# Design review of a minibinder against a Treponema peptidase C39-like protein

The starting design is a 65-residue minibinder that rests its first and third helices against the target, a peptidase C39-like domain-containing protein from Treponema. All structures and binding effects described here are computed, and none is measured in a laboratory.

Target sequence: MIDTILKQNSKGMYKDIREVGCFFVSCLTIAQMKEGKTLTVEQYNSLWDEAHKAGYMYERRVLVSDKIINLAFKSLGSSKKAFEVGTDQADFYDWVKSHPDYKKVDACIEKIEQEEGAAYPYHFRVVNKEGELLFDPYSPQVKKGGSERIIWYRIIDKA

Starting design: MKISDAALEQILRNLIAYGAQRSKRNPKAKKIFKELQRLLKTGKFKKNKKKVQRLIREFLRLVQQ

Structure prediction before any mutation:
């Protein structure tokens, strides 16, 4: 399953997705992982366009990531909804287990600092609430130099 | 290409829904967030589209989305 989830640099992805799409692809990955279903290259490109048209992205930057996850759920035929429950936590992994919201964390995206000398300073990837890597949107895996921020989501299923 | 009033309004509403949390540690981002809220509430974003788009870009740069 996770081995069939597409990377941002897969053949046929829009150039913009290939270059700066790691946050966007991380969002789509969460939906695919929760549903046990995968999206095609054509769906990645279409969801990129749809996210911009809906105002969830602006000029290639993610504005509201939980709404992008929800576009992907809808494309997969799911009734699930993600809601962002926290972000901007410098020491997320050290204190979050004691935080009342820990039980609400169903998915996470980490913004990492790349190692010194990398072509880009940051990268986004899917992690669990213990901070362990679940999926890197880029192949080969981007090496982590540090953690800049984490975003956590609650996922509710009404079905 | 010129952005429509409706499209820019939607972007502003989305940004305001989530922007307080992203800007709370960044005084410059917080100032921009408050100005964007004012422009949406007063409807003045319609007459100031270039300024609003510039402010959105700077906000997103400051909060690193």
């Amino acid at each position: 399953m996770i081995d069939t989830i597409l990377k941002q640099n897969s053949k046929g992805m829009y150039k913009d997705i290939r270059e700066v799409g790691c946050f966007f692809v991380s969002c789509l990955t969460i939906a695919q992982m929760k549903e046990g279903k995968t999206l095609t290259v054509e769906q990645y490109n279409s969801l990129w366009d749809e996210a911009h048209k809906a105002g969830y992205m602006y000029e290639r930057r993610v504005l509201v990531s939980d709404k992008i996850i929800n576009l992907a759920f809808k494309s997969l035929g799911s009734s699930k909804k993600a809601f962002e429950v926290g972000t901007d936590q410098a020491d997320f992994y050290d204190w979050v287990k004691s935080h009342p919201d820990y039980k609400k964390v169903d998915a996470c995206i980490e913004k990492i600092e790349q190692e010194e000398g990398a072509a880009y300073p940051y990268h986004f990837r899917v992690v669990n609430k213990e901070g362990e890597l679940l999926f890197d949107p880029y192949s080969p895996q981007v090496k982590k130099g540090g953690s800049e921020r984490i975003i956590w989501y609650r996922i509710i299923d009404k079905a | 290409m010129k952005i429509s009033d409706a499209a820019l309004e939607q972007i502003l509403r989305n940004l305001i829904a989530y922007g307080a949390q992203r800007s709370k540690r960044n005084p410059k981002a917080k100032k921009i967030f408050k100005e964007l809220q004012r422009l949406l509430k007063t409807g003045k974003f319609k007459k100031n589209k270039k300024k609003v788009q510039r402010l959105i870009r700077e906000f997103l740069r400051l909060v690193q989305q």

The site centres on the target loop from G55 to V64. From binder helix 1, I11 lies against target Y58 and L63, N14 hydrogen-bonds to the G55 backbone, and Y18 meets V64 and D66. From helix 3, Q53 and I56 engage target Y58, and L60 rests on R61 and L63. Binder R22, R25 and R57 form salt bridges with target E84, D88 and E59, respectively. This design is the first baseline, and each step mutates the current baseline and is compared with it.

1. In the Q65P variant, the binder's predicted hold on the target is about unchanged. The terminal glutamine only grazes target F23, R61, V62 and R149, whereas proline settles against F124. Binder Q64 loses its backbone hydrogen bond to target K111, and binder Y18 its packing against D66, which may offset the new contact. The baseline stays.

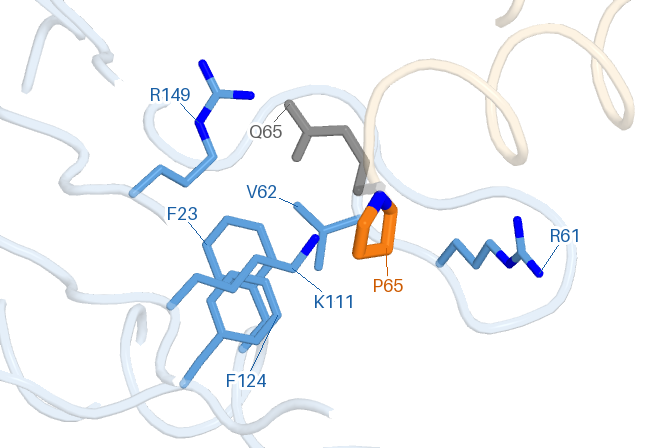
Q65P near target F23, R61, K111 and F124, with the old side chain in gray, the new one in orange and target residues in blue. These views use one predicted model apiece and draw its polar contacts as dashes; a bond that most other predictions lack is treated as absent in the text.

2. The computed verdict on K2N, K46R and Q65P is essentially unchanged binding. Binder loop positions 2 and 46 make no lasting contact before or after. Proline again finds target F124, and binder Y18 again loses its packing against D66. None of the mutations is kept.

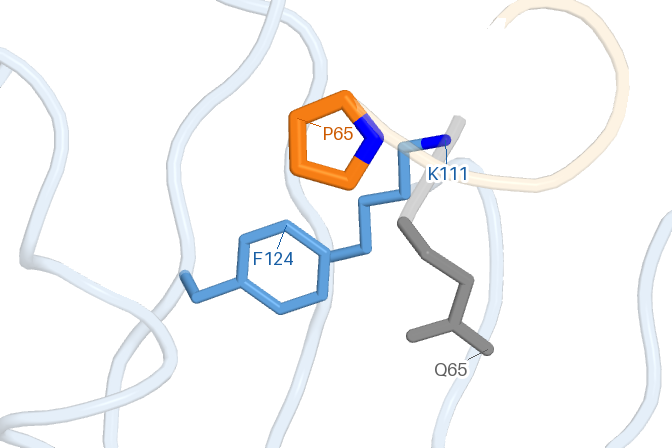
Q65P beside target K111 and F124, with the old binder laid onto the new pose.

3. For I11V with L60F, the predicted binding outlook is negative. Both original residues touch target L63, with I11 also meeting Y58 and L60 meeting R61. The variant cannot be placed reliably on the target, so there are no new contacts to explain the loss or to assign it to either mutation. Both are dropped.

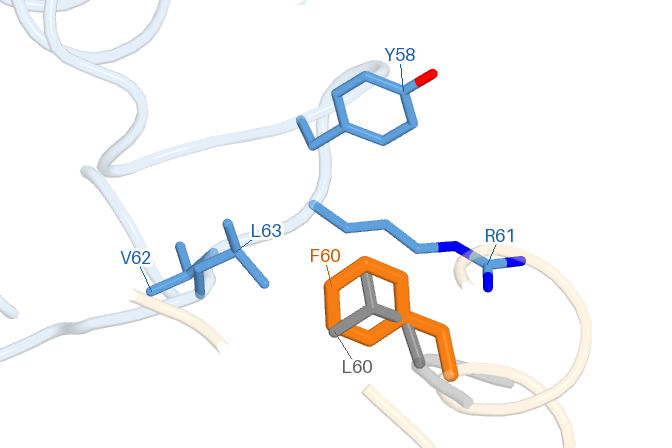
L60F with target Y58, R61, V62 and L63.

4. With Y18V, the binder's modelled hold is much the same. Tyrosine lies against target V64 and D66 and hydrogen-bonds to the latter, while the smaller valine only brushes L63 and V64. Losing those contacts at no clear cost suggests that the tyrosine contributes little overall. The starting design remains the baseline.

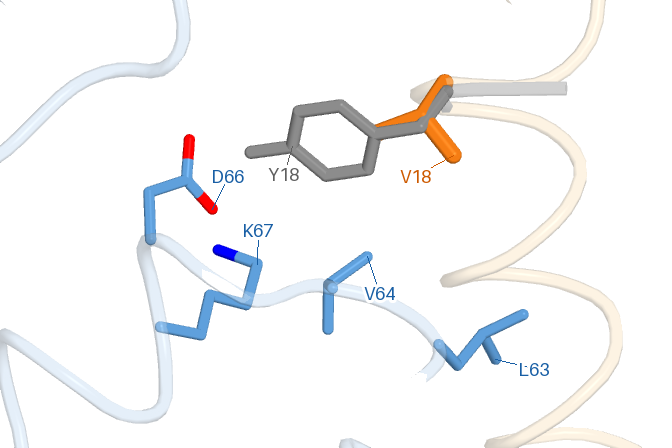
Y18V with target L63, V64, D66 and K67.

5. The verdict on A7L with I11V is improved predicted binding. Leucine reaches lightly toward target H52 through G55, where alanine has no regular contact. Valine keeps the contacts with target Y58 and L63 and adds G55. Elsewhere, binder Q65 gains a hydrogen bond to the target V62 backbone, and binder Y18 stops packing against D66. Redistributing hydrophobic bulk may seat helix 1 better, though neither mutation is tested alone. The pair enters the baseline.

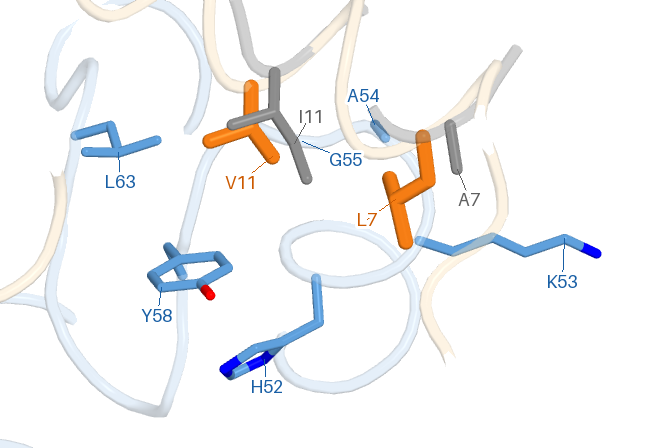
I11V and A7L along target H52 to G55, Y58 and L63.

6. For Q21R with K24G, the computed binding outlook is neutral. Arginine stays against target T87 but lacks the glutamine's hydrogen bond to that backbone, and binder position 24 has no stable partner either way. Binder I3 gains contact with target Y58 and binder V63 a backbone hydrogen bond to R149, while the bond from binder Q65 to V62 disappears. The exchanges appear to balance, and the baseline stands.

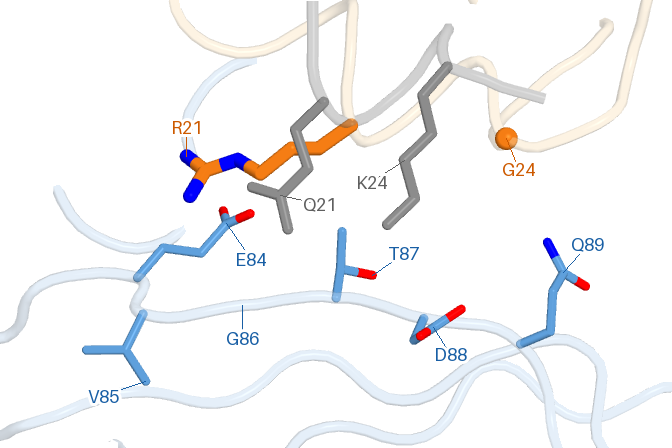
Q21R and K24G beside the target stretch from E84 to Q89.

7. In the R22K variant, the expected hold on the target is about the same. Lysine preserves the salt bridge to target E84, suggesting that either positive side chain can serve here. The baseline keeps arginine.

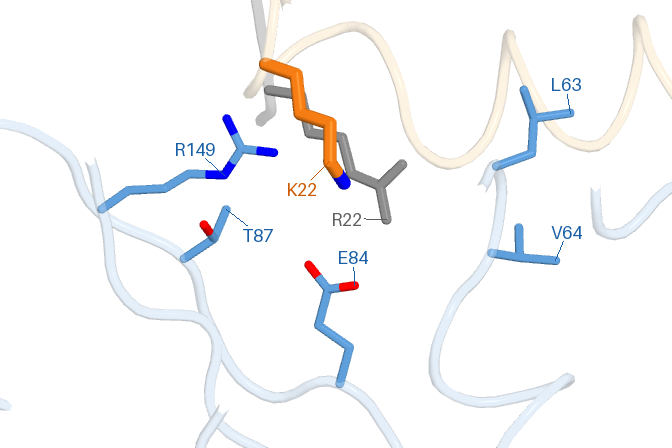
R22K with target L63, V64, E84, T87 and R149.

8. The modelled verdict on Q10R with I16M is improved binding. Glutamine only skims target A54 and G55, but arginine lies against A54 and hydrogen-bonds to the K53 backbone. These residues end a target helix, where exposed carbonyls generally suit a positive hydrogen-bond donor. Binder Y18 also regains its packing against target D66. Position 16 stays out of contact, so Q10R is the likelier contributor, although an indirect effect of methionine is possible. Both carry forward.

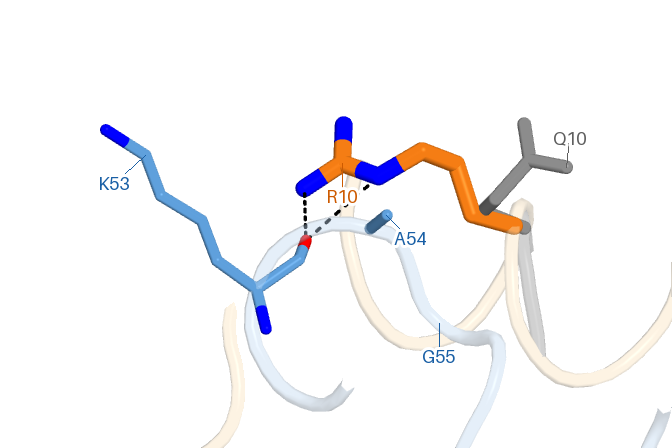
Q10R beside target K53, A54 and G55.

9. For Y18V on this baseline, the predicted binding outlook is positive. Tyrosine here touches target V64, D66 and E84 and hydrogen-bonds to D66, while valine again only brushes L63 and V64. The gains lie elsewhere: binder N14 adds a hydrogen bond to the target A54 backbone, and binder L60 reaches Y58. Removing the ring may let the helices settle differently. Since the same mutation is neutral in step 4, its benefit seems to depend on the intervening changes to helix 1. V18 is kept.

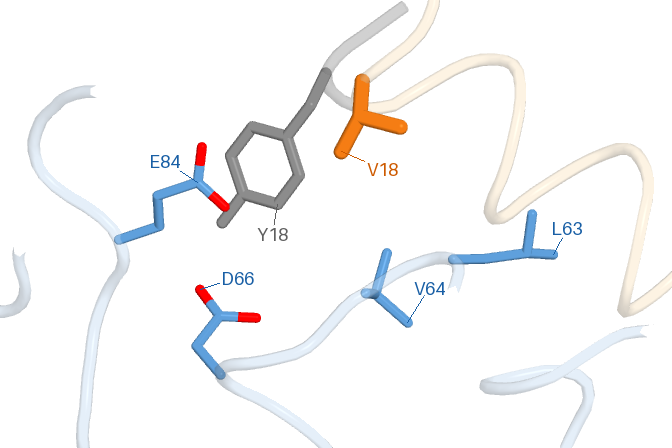
Y18V with target L63, V64, D66 and E84.

10. With A17E and Q65P, the binder's computed hold is stronger. Glutamate turns an unengaged position into a salt bridge with target K67. Proline gives up the glutamine's hydrogen bonds to target R61 and V62 and sits against the F23 ring. Binder N14 gains contact with target Y56, and target L63 now meets binder L15 while losing L60. Q65P brings no gain in steps 1 and 2, which points toward the new charge pair, but proline has a different partner here and may contribute. Both join the baseline.

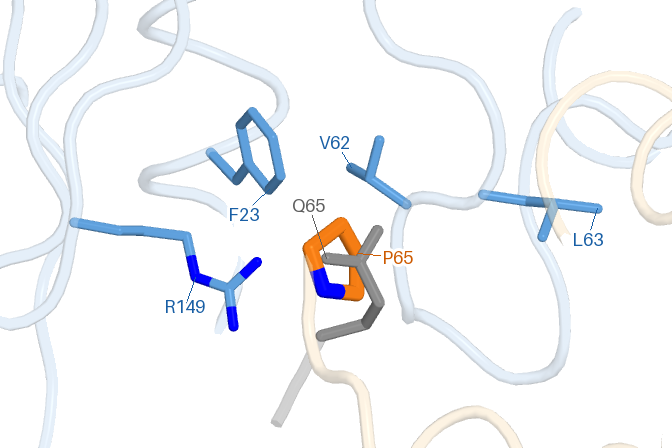
Q65P with target F23, V62, L63 and R149.

11. The verdict on Q21R, K44E and K50R is little change in predicted binding. Binder Q21 has no persistent contact in this baseline, and arginine adds a salt bridge to target E84. Positions 44 and 50 remain off the interface. The contacts do not show why the added bridge brings no gain, and the baseline is retained.

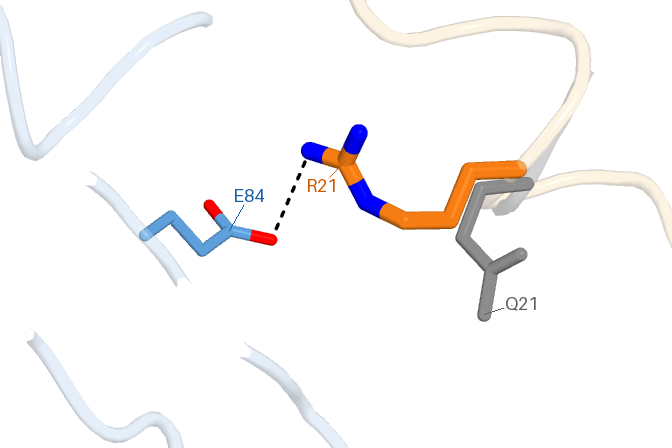
Q21R and target E84.

12. For K47G with L60F, the modelled binding outlook is neutral. Binder position 47 engages nothing in either form. Phenylalanine keeps the leucine's contacts with target Y58 and R61 and extends to L63. The ring apparently fits without benefit, so the loss in step 3 does not establish that this position rejects it. Neither mutation is adopted.

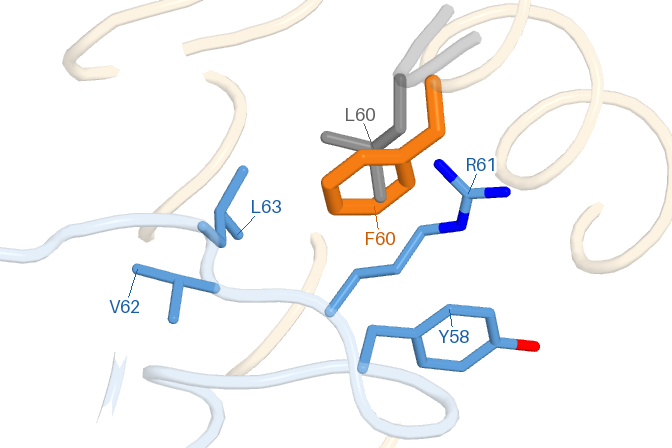
L60F among target Y58, R61, V62 and L63.

13. In the variant with L7F and L60I, the predicted hold is weaker. Binder position 7 trades contact with target K53 for Y58, while isoleucine keeps Y58 and R61 and adds L63. Leaving K53 may cost something, or the beta-branched isoleucine may suit helix 3 less well, but the contacts do not settle it. Both leucines stay.

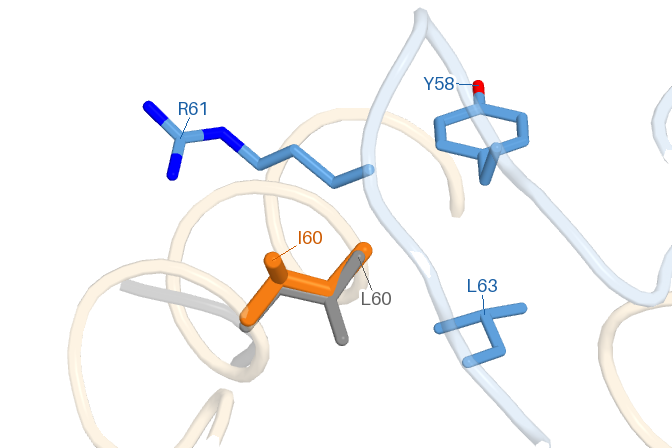
L60I with target Y58, R61 and L63.

14. The computed verdict on Q21R, K24R and F59W is improved binding. None of the old residues has a consistent target contact. Now R21 pairs with target E84, R24 grazes D88, and W59 lays its large ring against L63. The same salt bridge accompanies no gain in step 11, so covering the hydrophobic L63 is a plausible explanation, though no variant isolates it. All three carry forward.

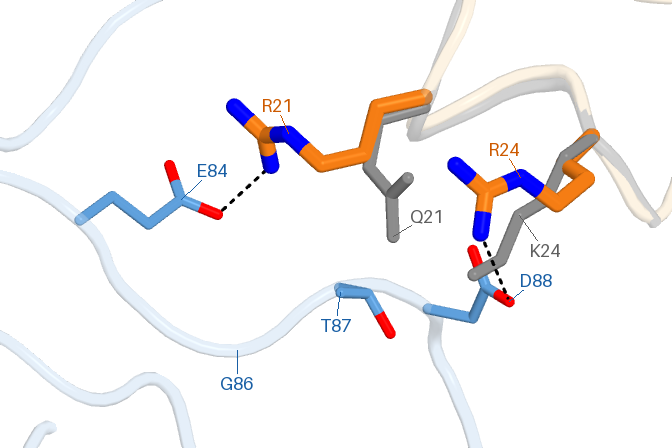
Q21R and K24R near target E84, G86, T87 and D88.

15. For V11W, I56M and Q64I, the predicted binding outlook is strongly negative. Tryptophan retains target Y58 and adds G55 and a hydrogen bond to the M57 backbone, and methionine also stays on Y58. Isoleucine loses the glutamine's packing against target R61 and its backbone hydrogen bond to K111, leaving only glancing contacts. Binder Q53 now bonds to target Y58 through its backbone instead of its side chain, and binder W59 leaves L63. Bulk at position 11 may displace helix 3, but the other mutations could share responsibility for the large loss. All are discarded.

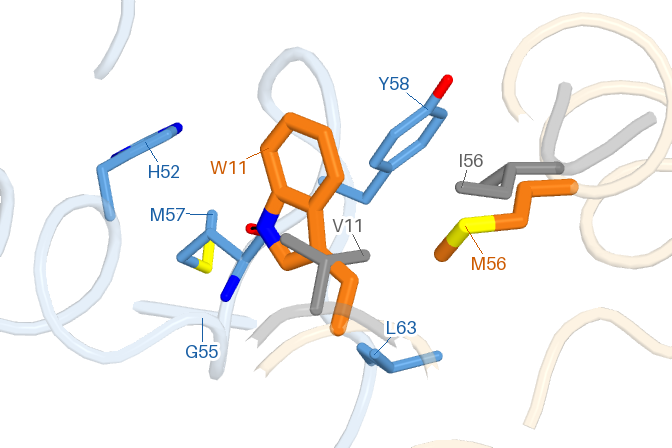
V11W and I56M with target H52, G55, M57, Y58 and L63.

16. With N14M and R24H, the binder's expected hold is weaker. Asparagine hydrogen-bonds to target K67 and the backbones of A54 and G55. Methionine fills the same area, touching G55, Y56, V64 and K67, but makes none of those bonds. Histidine loses only a faint contact with target D88, so the missing amide is the more probable cause. The baseline stays.

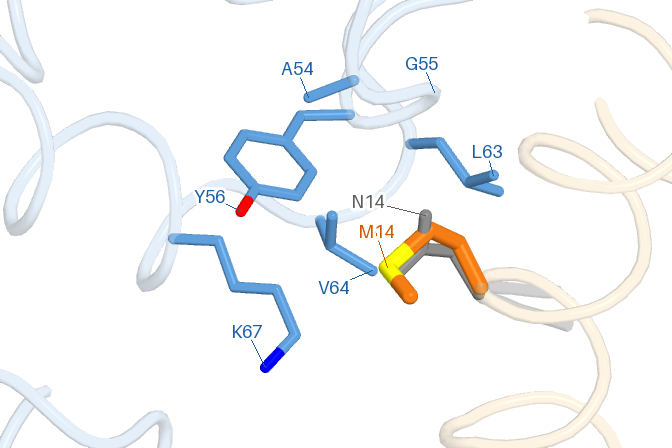
N14M among target A54, G55, Y56, V64 and K67.

17. The modelled verdict on E17S with R22K is roughly unchanged binding. Serine gives up the salt bridge to target K67. Lysine keeps the bridge to target E84, but loses the arginine's hydrogen bond to the L63 backbone and sits near the like-charged R149. Binder Q64 and P65 also lose contact with target R61 and I151, respectively. The contacts do not explain why this costs so little, and the result cautions against crediting step 10 to E17 alone. Neither mutation is kept.

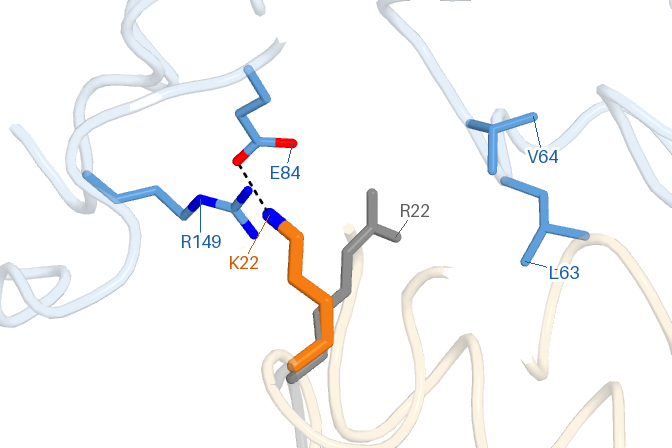
R22K near target L63, V64, E84 and R149.

The best design is the baseline set in step 14, carrying A7L, Q10R, I11V, I16M, A17E, Y18V, Q21R, K24R, F59W and Q65P. Its predicted binding is far better than that of the starting design, and its interface is modelled with confidence.

Final design: MKISDALLERVLRNLMEVGARRSRRNPKAKKIFKELQRLLKTGKFKKNKKKVQRLIREWLRLVQP

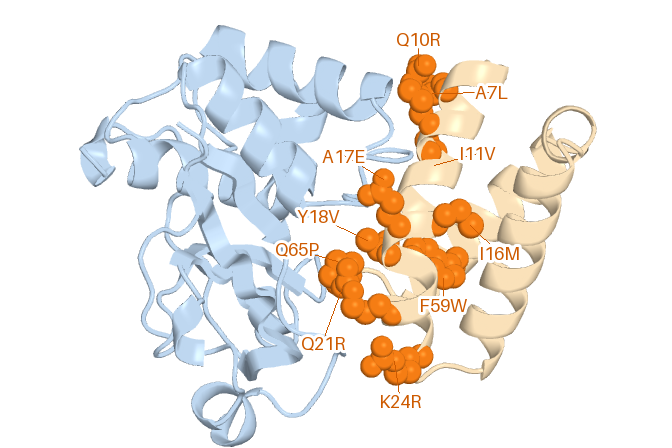
The whole final complex, with the target in pale blue, the binder in pale orange and side chains that differ from the start as orange spheres.

The predictions favor a binder that covers the target loop with hydrophobic side chains from both helices. Binder V11, I56 and L60 gather around target Y58, which also hydrogen-bonds to binder Q53. Binder L15 and W59 cover target L63, and a small V18 meets V64. Beside this patch, they favor hydrogen-bond donors facing the target backbone from K53 to G55, supplied by binder R10 and N14, with L7 alongside. At the binder's tail, Q64 holds target R61 and K111, and P65 lies against F23 and I151.

Around the edge, the favored design places positive side chains at 21 and 22 for target E84, at 25 for D88 and at 57 for E59. Its E17 pairs with target K67, though that bridge appears dispensable. The predictions argue against replacing the amide at binder position 14 with a hydrophobic side chain, against L7F with L60I, and most strongly against V11W with I56M and Q64I, although each warning comes from combined mutations. Overall, they favor side chains sized to let both helices sit on the loop together, with its backbone hydrogen bonds preserved.